# Editing a minibinder against biotin synthase

The target was bacterial biotin synthase.

Target sequence: MQFHWLNKQNNDKLIIFFAGWSFDEQPFKFLACDNYDVLIMYDYTSLDCEIEDFSQYREINLIAWSMGVFTAYLLKDNLPKFNKKIAINGTPLPVDDKYGIPTKSFLLTLRHAKTGLEGKFYQNIFDKPEEFEKYTKTPVTRSIENRENELKSLYTQIKNTTINYVHFYDKAYISKFDKIIPTKNQINFWQNNAKIEILESGHFPYYNFKSWKEILCK

Starting minibinder: NEIYQKLKDGTATEEEARQAHQELVDANDLTDEQKAELQEAFDFLLNFVDPDGLKDVIDVQIEEVEEIQQ

The predicted pose of the binder on its target:
Amino acid sequence: MQFHWLNKQNNDKLIIFFAGWSFDEQPFKFLACDNYDVLIMYDYTSLDCEIEDFSQYREINLIAWSMGVFTAYLLKDNLPKFNKKIAINGTPLPVDDKYGIPTKSFLLTLRHAKTGLEGKFYQNIFDKPEEFEKYTKTPVTRSIENRENELKSLYTQIKNTTINYVHFYDKAYISKFDKIIPTKNQINFWQNNAKIEILESGHFPYYNFKSWKEILCK
Amino acid sequence: NEIYQKLKDGTATEEEARQAHQELVDANDLTDEQKAELQEAFDFLLNFVDPDGLKDVIDVQIEEVEEIQQ
């Protein structure tokens, strides 16, 4: 697992952001950081990570997106205690016919990962063609091979893990037009586990926000 | 049939895949609810593939129909 400081300005508040599969920091650089230091966690090819000392921060917050919702939950006992814990377009059961990506849909993604990352599947992460065009101005810089290996590693982690969810996330954003994780499956999981806010967005909802603070406090 | 050969060769269009799916649904004794659920699943699976993966989408739907008829 890798990390990148989107903002490190000696603020007393921190946001730790767990990204989705195949992503890095580049598509998120447009979000204002305000009075927060912001750390992105990405690349789940391995879940091993050197944990930094966060004792300087008075308030530490978690935002997790897509597959990051699963990985942050899996690692929760190794992470600092969080003030707010927000899930975005993901559940702790990421491959599940009722609560996540339907099993057969995930297996198609895995089988076609190389072509999917260059084609229609990756475009469908975004709600509209103009959002995908905006993405192409600041695209991820990770290799296709690295991102394919990440998905294989994630599938192995999912298969080898049984999740008995214990309350962790406080709020879930669920996109109405999510083409990757069915909105109904996300509602099925979160309706009894967190406060829900429905977004008029696709799987990647971040162009509808100006700042990390807006995501955290909305 | 001719569409299935195109699916196998990776030359089928999405429209041809939709026709193959409709033929699959029409050839089986399914309730209106079952037809609607299969259509919803088919439309969702299309988000996950480019044209060379359309055969796999149809194969998944064939398997679903077979499971329903057990």
């Amino acid at each position: 697992m890798q990390f990148h400081w989107l903002n490190k300005q000696n603020n007393d508040k921190l946001i730790i952001f767990f990204a989705g599969w195949s992503f890095d920091e580049q598509p998120f650089k447009f979000l204002a950081c305000d009075n927060y230091d912001v750390l992105i966690m990405y690349d789940y090819t391995s879940l091993d990570c050197e944990i930094e000392d966060f004792s300087q921060y008075r308030e530490i917050n978690l935002i997790a997106w897509s597959m990051g919702v699963f990985t942050a939950y899996l690692l929760k006992d190794n992470l600092p205690k969080f003030n707010k814990k927000i899930a975005i377009n993901g559940t702790p059961l990421p491959v599940d016919d009722k609560y996540g990506i339907p099993t057969k849909s995930f297996l198609l993604t895995l089988r076609h990962a190389k072509t999917g990352l260059e084609g229609k599947f990756y475009q469908n992460i975004f709600d509209k063609p103009e959002e995908f065009e905006k993405y192409t101005k600041t695209p991820v810089t990770r290799s296709i091979e690295n991102r394919e290996n990440e998905l294989k590693s994630l599938y192995t982690q999912i298969k080898n893990t049984t999740i008995n969810y214990v309350h962790f996330y406080d709020k879930a954003y669920i996109s109405k037009f999510d083409k990757i994780i069915p909105t109904k499956n996300q509602i099925n999981f979160w309706q009894n586990n967190a406060k829900i806010e429905i977004l008029e967005s696709g799987h990647f909802p971040y162009y509808n926000f100006k700042s990390w603070k807006e995501i955290l406090c909305k | 049939n001719e569409i299935y050969q195109k699916l196998k060769d990776g030359t089928a269009t999405e429209e041809e895949a939709r026709q193959a799916h409709q033929e699959l649904v029409d050839a089986n004794d399914l309730t209106d609810e079952q037809k609607a659920e299969l259509q919803e699943a088919f439309d969702f699976l299309l988000n996950f593939v480019d044209p060379d993966g359309l055969k796999d989408v149809i194969d998944v739907q064939i398997e679903e129909v077979e499971e329903i008829q057990q």

All structures and binding effects described here, however plausible, were computed rather than measured.

## Glu40→Lys and Val49→Ile

For Glu40→Lys with Val49→Ile, predicted binding was far lower than for the starting design. Position 40, in the binder's third helix, traded a salt bridge with target Lys184 for hydrogen bonds nearby, while loop residue Ile49 settled against target Leu108 and His112. The binder shifted, and its Glu14 lost a salt bridge with target Lys120. Neither edit could be blamed alone.

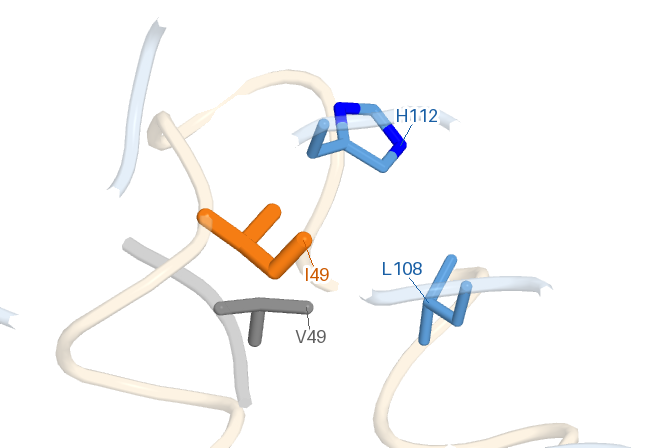
Val49→Ile beside target Leu108 and His112, with the old side chain gray, the new one orange and target residues blue. These views use one predicted model apiece and draw its polar contacts as dashes; some don't hold up in repeat predictions, and the text doesn't count them.

## Phe44→Tyr

Phe44→Tyr left predicted binding essentially unchanged and was not kept. In the third helix, Phe44 had rested against target Pro102, Ser105, Lys179, Ile180 and Pro182. Tyrosine gained a hydrogen bond to the target's Ile180 backbone but gave up some packing, and the effects may have cancelled.

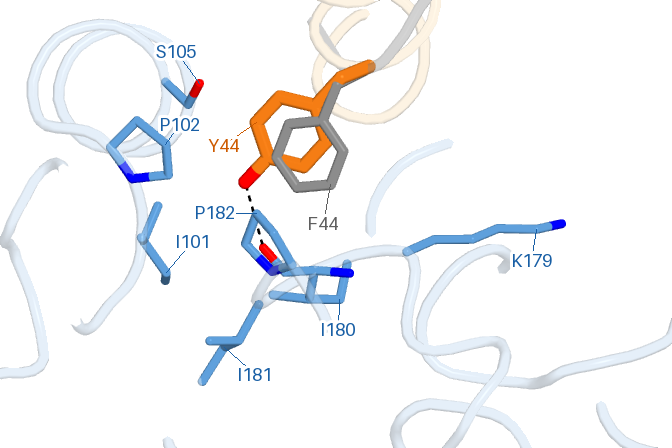
Phe44→Tyr among target Pro102, Ser105, Ile180 and Pro182.

## Phe44→His

The Phe44→His candidate was predicted to bind more tightly and became the best design so far. Histidine stayed against target Pro102 and Pro182 while hydrogen-bonding to the target's Ser105 and the backbone of Lys179 and Ile180. A compact polar ring apparently suited a site that mixed nonpolar surfaces with hydrogen-bonding groups.

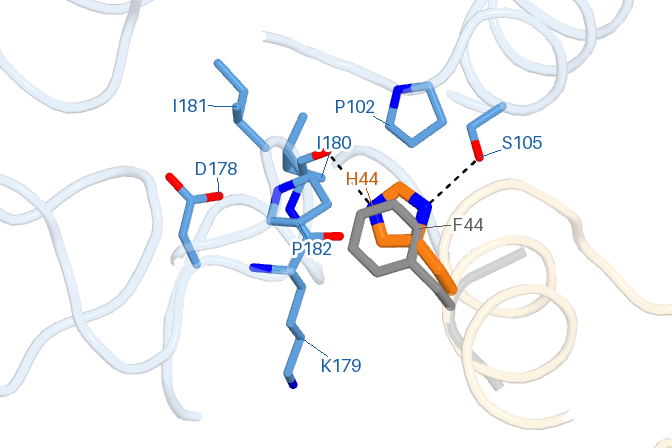
Phe44→His among target Pro102, Ser105, Lys179, Ile180 and Pro182.

## Glu15→Ala

Introduced into the best design so far, Glu15→Ala preserved predicted binding and was not adopted. Neither side chain at this second-helix position made lasting contact with the target, consistent with the neutral result.

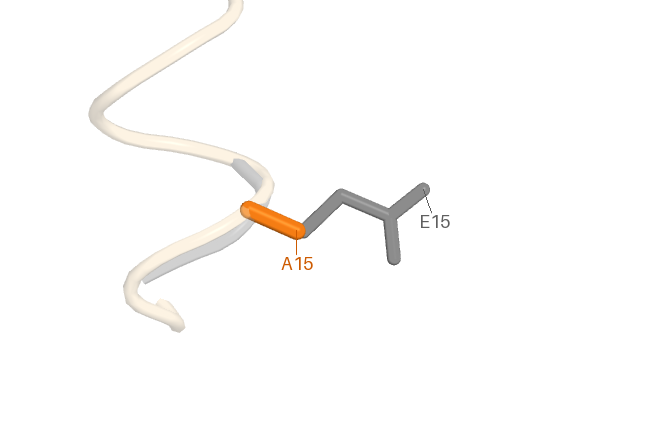
Glu15→Ala, with no target residue near enough to be drawn.

## Phe48→Glu and Glu67→Asp

With Phe48→Glu and Glu67→Asp, computed affinity fell sharply. Glu48, in the third helix, gained a hydrogen bond to target Thr109 but lost phenylalanine's contacts with target Ile101 and Ile180. Binder position 67 only grazed target Lys104 either way. Placing a charge among hydrophobic residues was the likelier cost, although the edits were not separated.

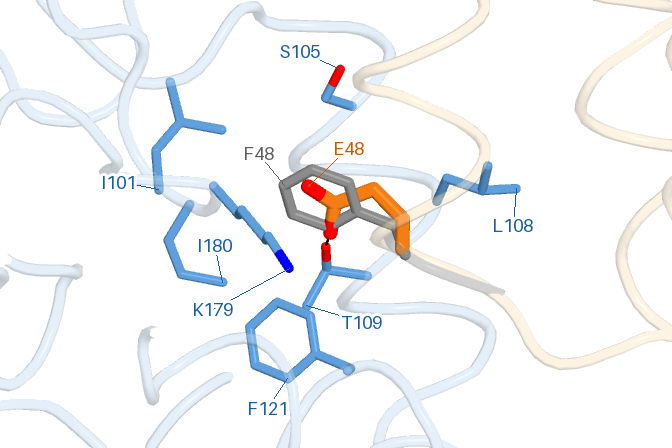
Phe48→Glu among target Ile101, Thr109, Phe121 and Ile180.

## Leu45→Arg and Leu54→Tyr

Leu45→Arg with Leu54→Tyr brought a predicted gain in complex formation, and both were carried forward. Arg45, in the third helix, retained leucine's contacts with target Ser105 and Leu108, and Tyr54, in the fourth, just reached target Lys120. Binder residues 48 to 50 gained packing, though binder Glu40 lost its salt bridge. The benefit may have been indirect and could not be assigned to either edit.

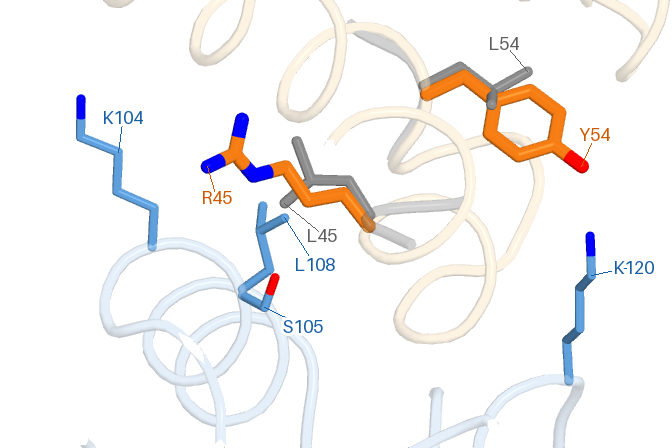
Leu45→Arg and Leu54→Tyr with target Lys104, Ser105, Leu108 and Lys120.

## Asp50→Leu

For Asp50→Leu, modelled binding was far lower than for the best design so far. In the binder's loop, Asp50 had lain against target Gly119 and Lys120 and hydrogen-bonded to the latter's backbone. Leucine kept only the packing against target Lys120, and contacts elsewhere lapsed. A bulky nonpolar group seemed ill matched to this stretch of backbone.

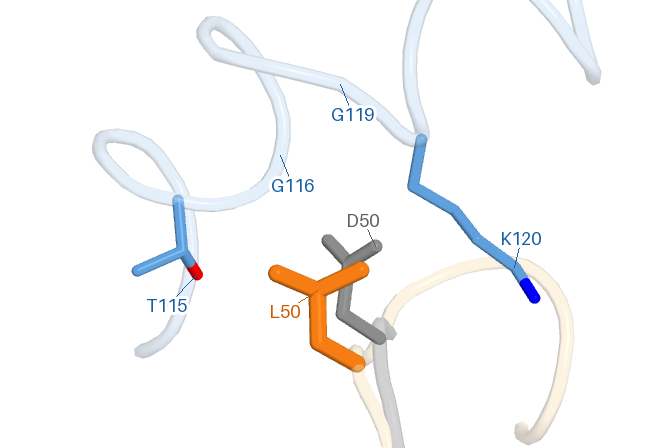
Asp50→Leu beside target Gly119 and Lys120.

## Asn47→Tyr and Asp50→Gly

Asn47→Tyr with Asp50→Gly gave a worse predicted binder. Tyr47, in the third helix, added packing against target Asn124 but lost asparagine's hydrogen bond to the target's Lys179 backbone. Gly50 surrendered aspartate's hold on target Gly119 and Lys120. Either loss could have mattered.

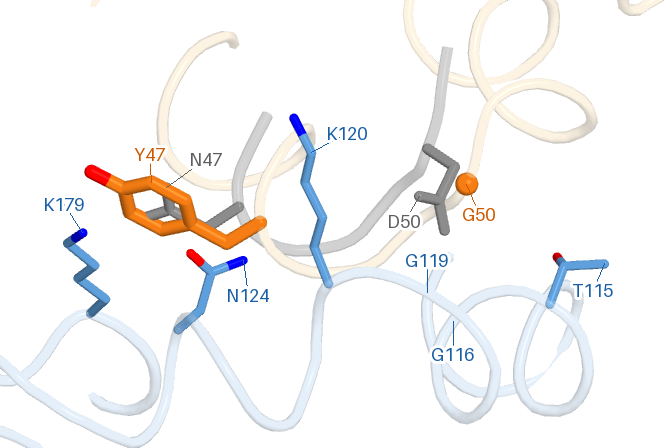
Asn47→Tyr and Asp50→Gly with target Gly119, Lys120, Asn124 and Lys179.

## His44→Glu

The His44→Glu candidate was predicted to bind far more loosely. Glutamate made none of histidine's hydrogen bonds and scarcely reached target Pro102 and Pro182. Since phenylalanine, tyrosine and histidine had all been accommodated, the site probably needed a ring, with polarity alone insufficient.

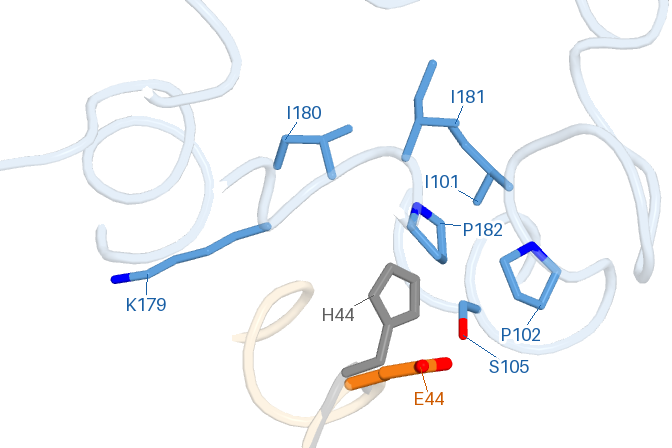
His44→Glu among target Pro102, Ser105, Ile180 and Pro182.

## Asp56→Glu

Built into the best design so far, Asp56→Glu loosened predicted binding. This fourth-helix residue kept its salt bridge with target Arg111 and hydrogen bond to target His112, and even added contact with target Leu108. The contacts did not explain the decline.

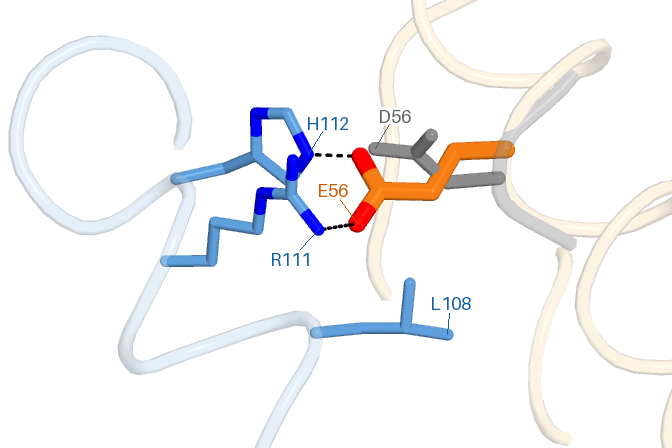
Asp56→Glu beside target Leu108, Arg111 and His112.

## Val49→Ala

With Val49→Ala, expected affinity fell steeply. Alanine lost valine's contact with target His112, and the binder's neighbouring Asp50 no longer lay against target Gly119 and Lys120. Valine may have both covered target surface and braced the loop.

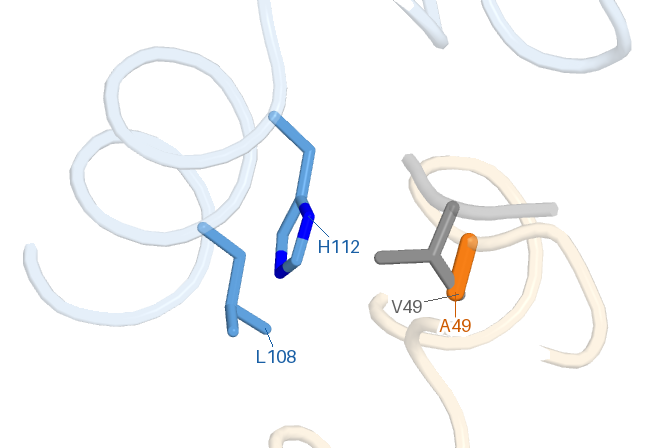
Val49→Ala beside target Leu108 and His112.

## Phe48→Met

The predicted consequence of Phe48→Met was a gain in binding, and the edit joined His44, Arg45 and Tyr54. Methionine kept the hydrophobic contacts with target Ile101, Phe121 and Ile180, while its backbone hydrogen-bonded to target Thr109. Although some contacts lapsed, binder Asp50 gained a hydrogen bond to the target's Phe121 backbone, as did binder Asp52 to target Thr115. A flexible nonpolar chain perhaps let the adjoining loop seat better.

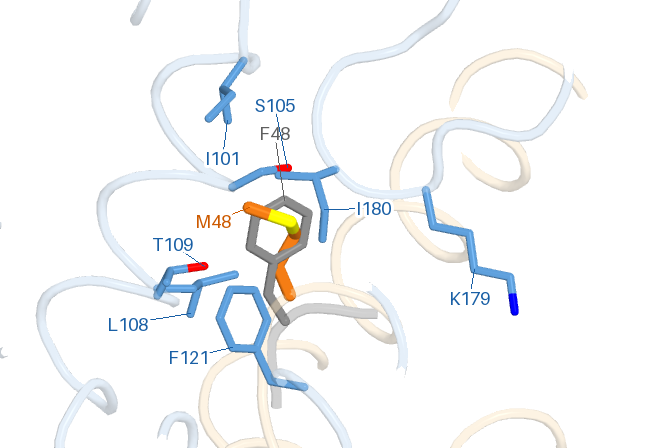
Phe48→Met among target Ile101, Thr109, Phe121 and Ile180.

## Glu14→Gln and Val49→Leu

For Glu14→Gln with Val49→Leu, predicted binding was lower than for the Met48 design. Neutral Gln14, in the second helix, lost the salt bridge with target Lys120. Leu49 touched target Leu108 and His112 as valine had, but binder Met48 parted from target Ile101. The lost charge, the larger loop residue or both could have been responsible.

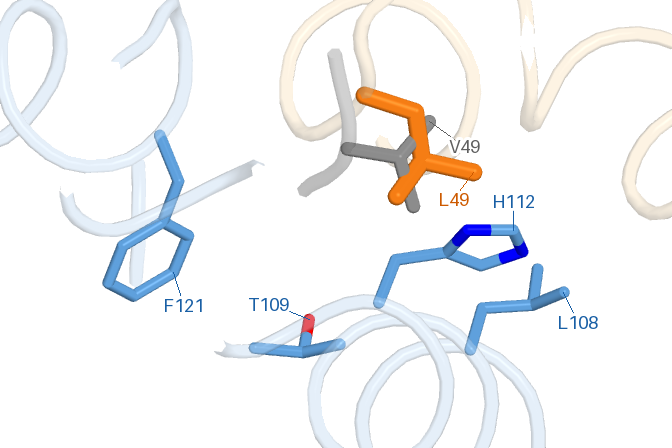
Val49→Leu beside target Leu108 and His112.

## Val57→Ser

Val57→Ser produced a far worse predicted binder. Both residues merely brushed target Leu108, so the contacts offered no explanation. Valine may have supported the fourth helix within the binder's own fold.

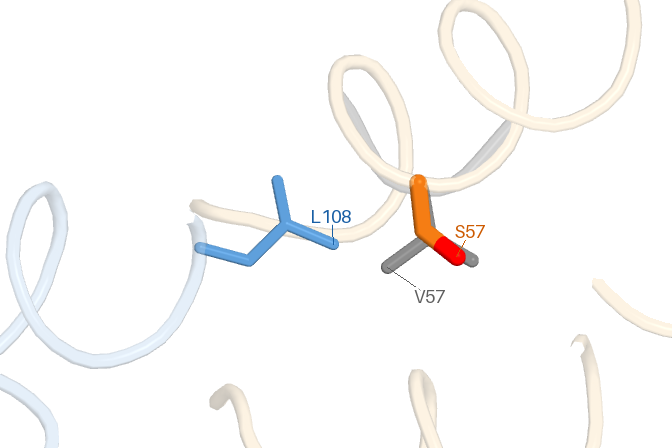
Val57→Ser near target Leu108.

## Asp50→Pro

The Asp50→Pro candidate was about level with the best design so far in predicted binding, and aspartate stayed. Proline gave up the hydrogen bonds to the target's Lys120 and Phe121 backbone, resting instead against target His112, Thr115 and Gly116. This packing, perhaps with a stiffer loop, may have compensated.

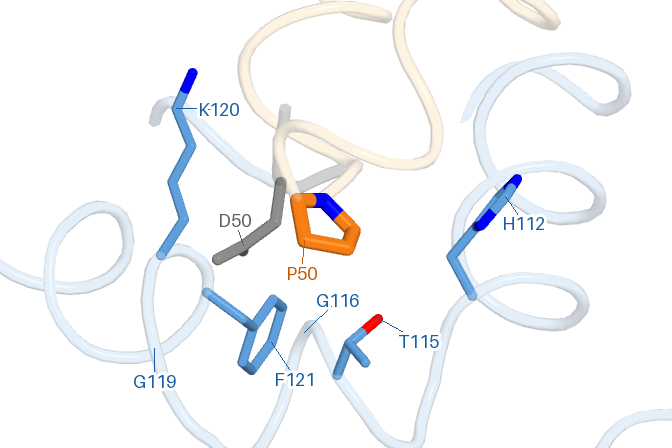
Asp50→Pro among target His112, Thr115, Gly116 and Lys120.

## Asp50→Val

Placed in the best design so far, Asp50→Val weakened modelled binding. Valine lost the same hydrogen bonds and rested only against target Thr115. Like leucine, it apparently lacked proline's means of making up the loss.

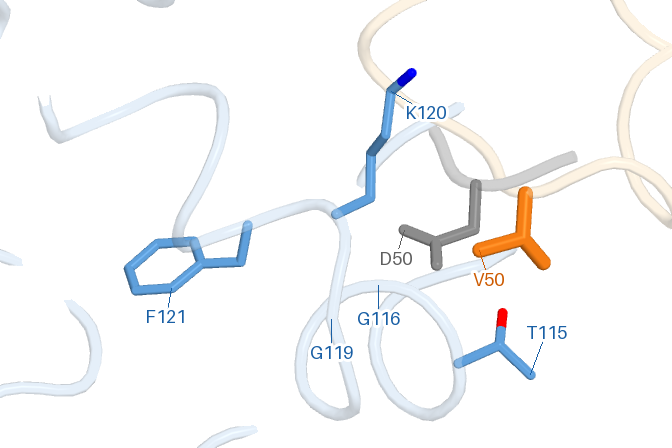
Asp50→Val near target Thr115, Lys120 and Phe121.

## Asp56→Tyr and Val60→Met

With Asp56→Tyr and Val60→Met, both in the fourth helix, computed affinity fell. Tyr56 lay against target Arg111 and His112 without aspartate's salt bridge or hydrogen bond, while Met60 kept valine's contacts with target Lys104 and Leu108. The lost polar pairing was a plausible cause, though it was not isolated.

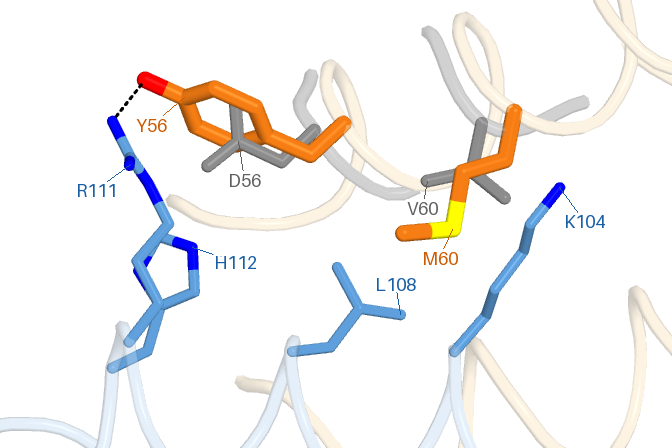
Asp56→Tyr and Val60→Met with target Lys104, Leu108, Arg111 and His112.

## Asp50→Ser and Asp56→Tyr

Asp50→Ser with Asp56→Tyr meant a predicted loss in complex formation. Serine kept aspartate's hydrogen bonds and added another to the target's Thr115 backbone, but lost its packing. Tyr56 again forfeited the salt bridge with target Arg111. Its presence in successive weaker candidates suggested, without proving, that tyrosine was unsuitable there.

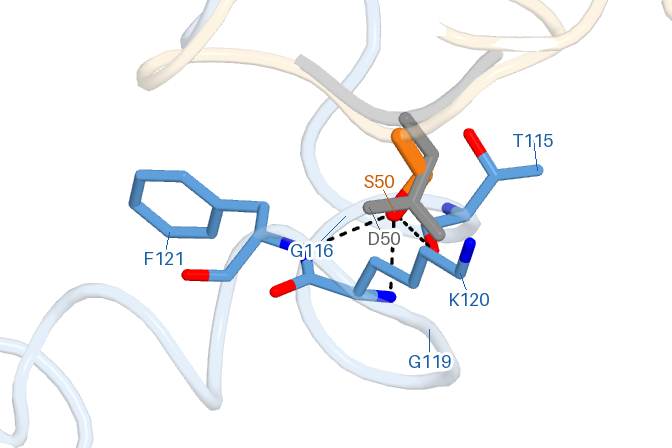
Asp50→Ser near target Thr115, Lys120 and Phe121.

## The final design and the target's preferences

The best design overall carried Phe44→His, Leu45→Arg, Phe48→Met and Leu54→Tyr. It was predicted to bind far better than the starting design, with a confidently modelled interface.

Final sequence: NEIYQKLKDGTATEEEARQAHQELVDANDLTDEQKAELQEAFDHRLNMVDPDGYKDVIDVQIEEVEEIQQ

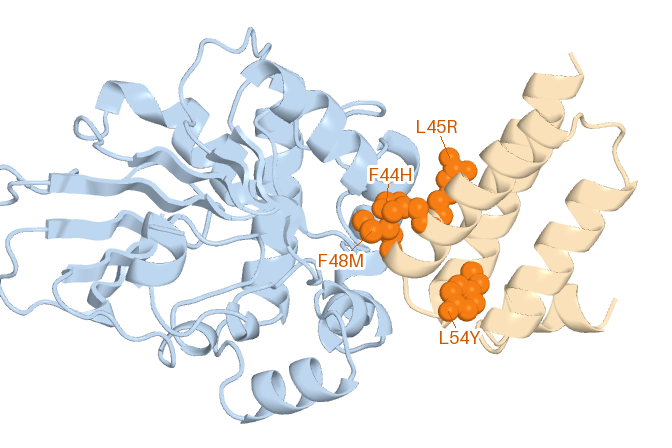
The final complex, with the target pale blue, the binder pale orange and side chains that differ from the start as orange spheres.

The predictions favored an interface carried by the binder's third helix, the following loop and the fourth helix. Binder position 44 did best with histidine, a ring able to hydrogen-bond between target Pro102 and Pro182. Position 48 suited a flexible hydrophobic chain against target Ile101, Phe121 and Ile180. The loop favored valine at 49 and aspartate at 50, with proline tolerated at the latter. Arg45 and Tyr54 were supported only as a pair.

Around this core, binder acids met the target's basic residues: Glu14 paired with Lys120, Asp56 with Arg111, and Glu63, Glu64 and Glu67 with Lys104. The predictions argued against glutamate at binder position 44 or 56, alanine at 49, leucine or valine at 50, and serine at 57. Less certainly, because the evidence came from paired edits, they also disfavored an acid at 48, larger residues at 49 and tyrosine at 56.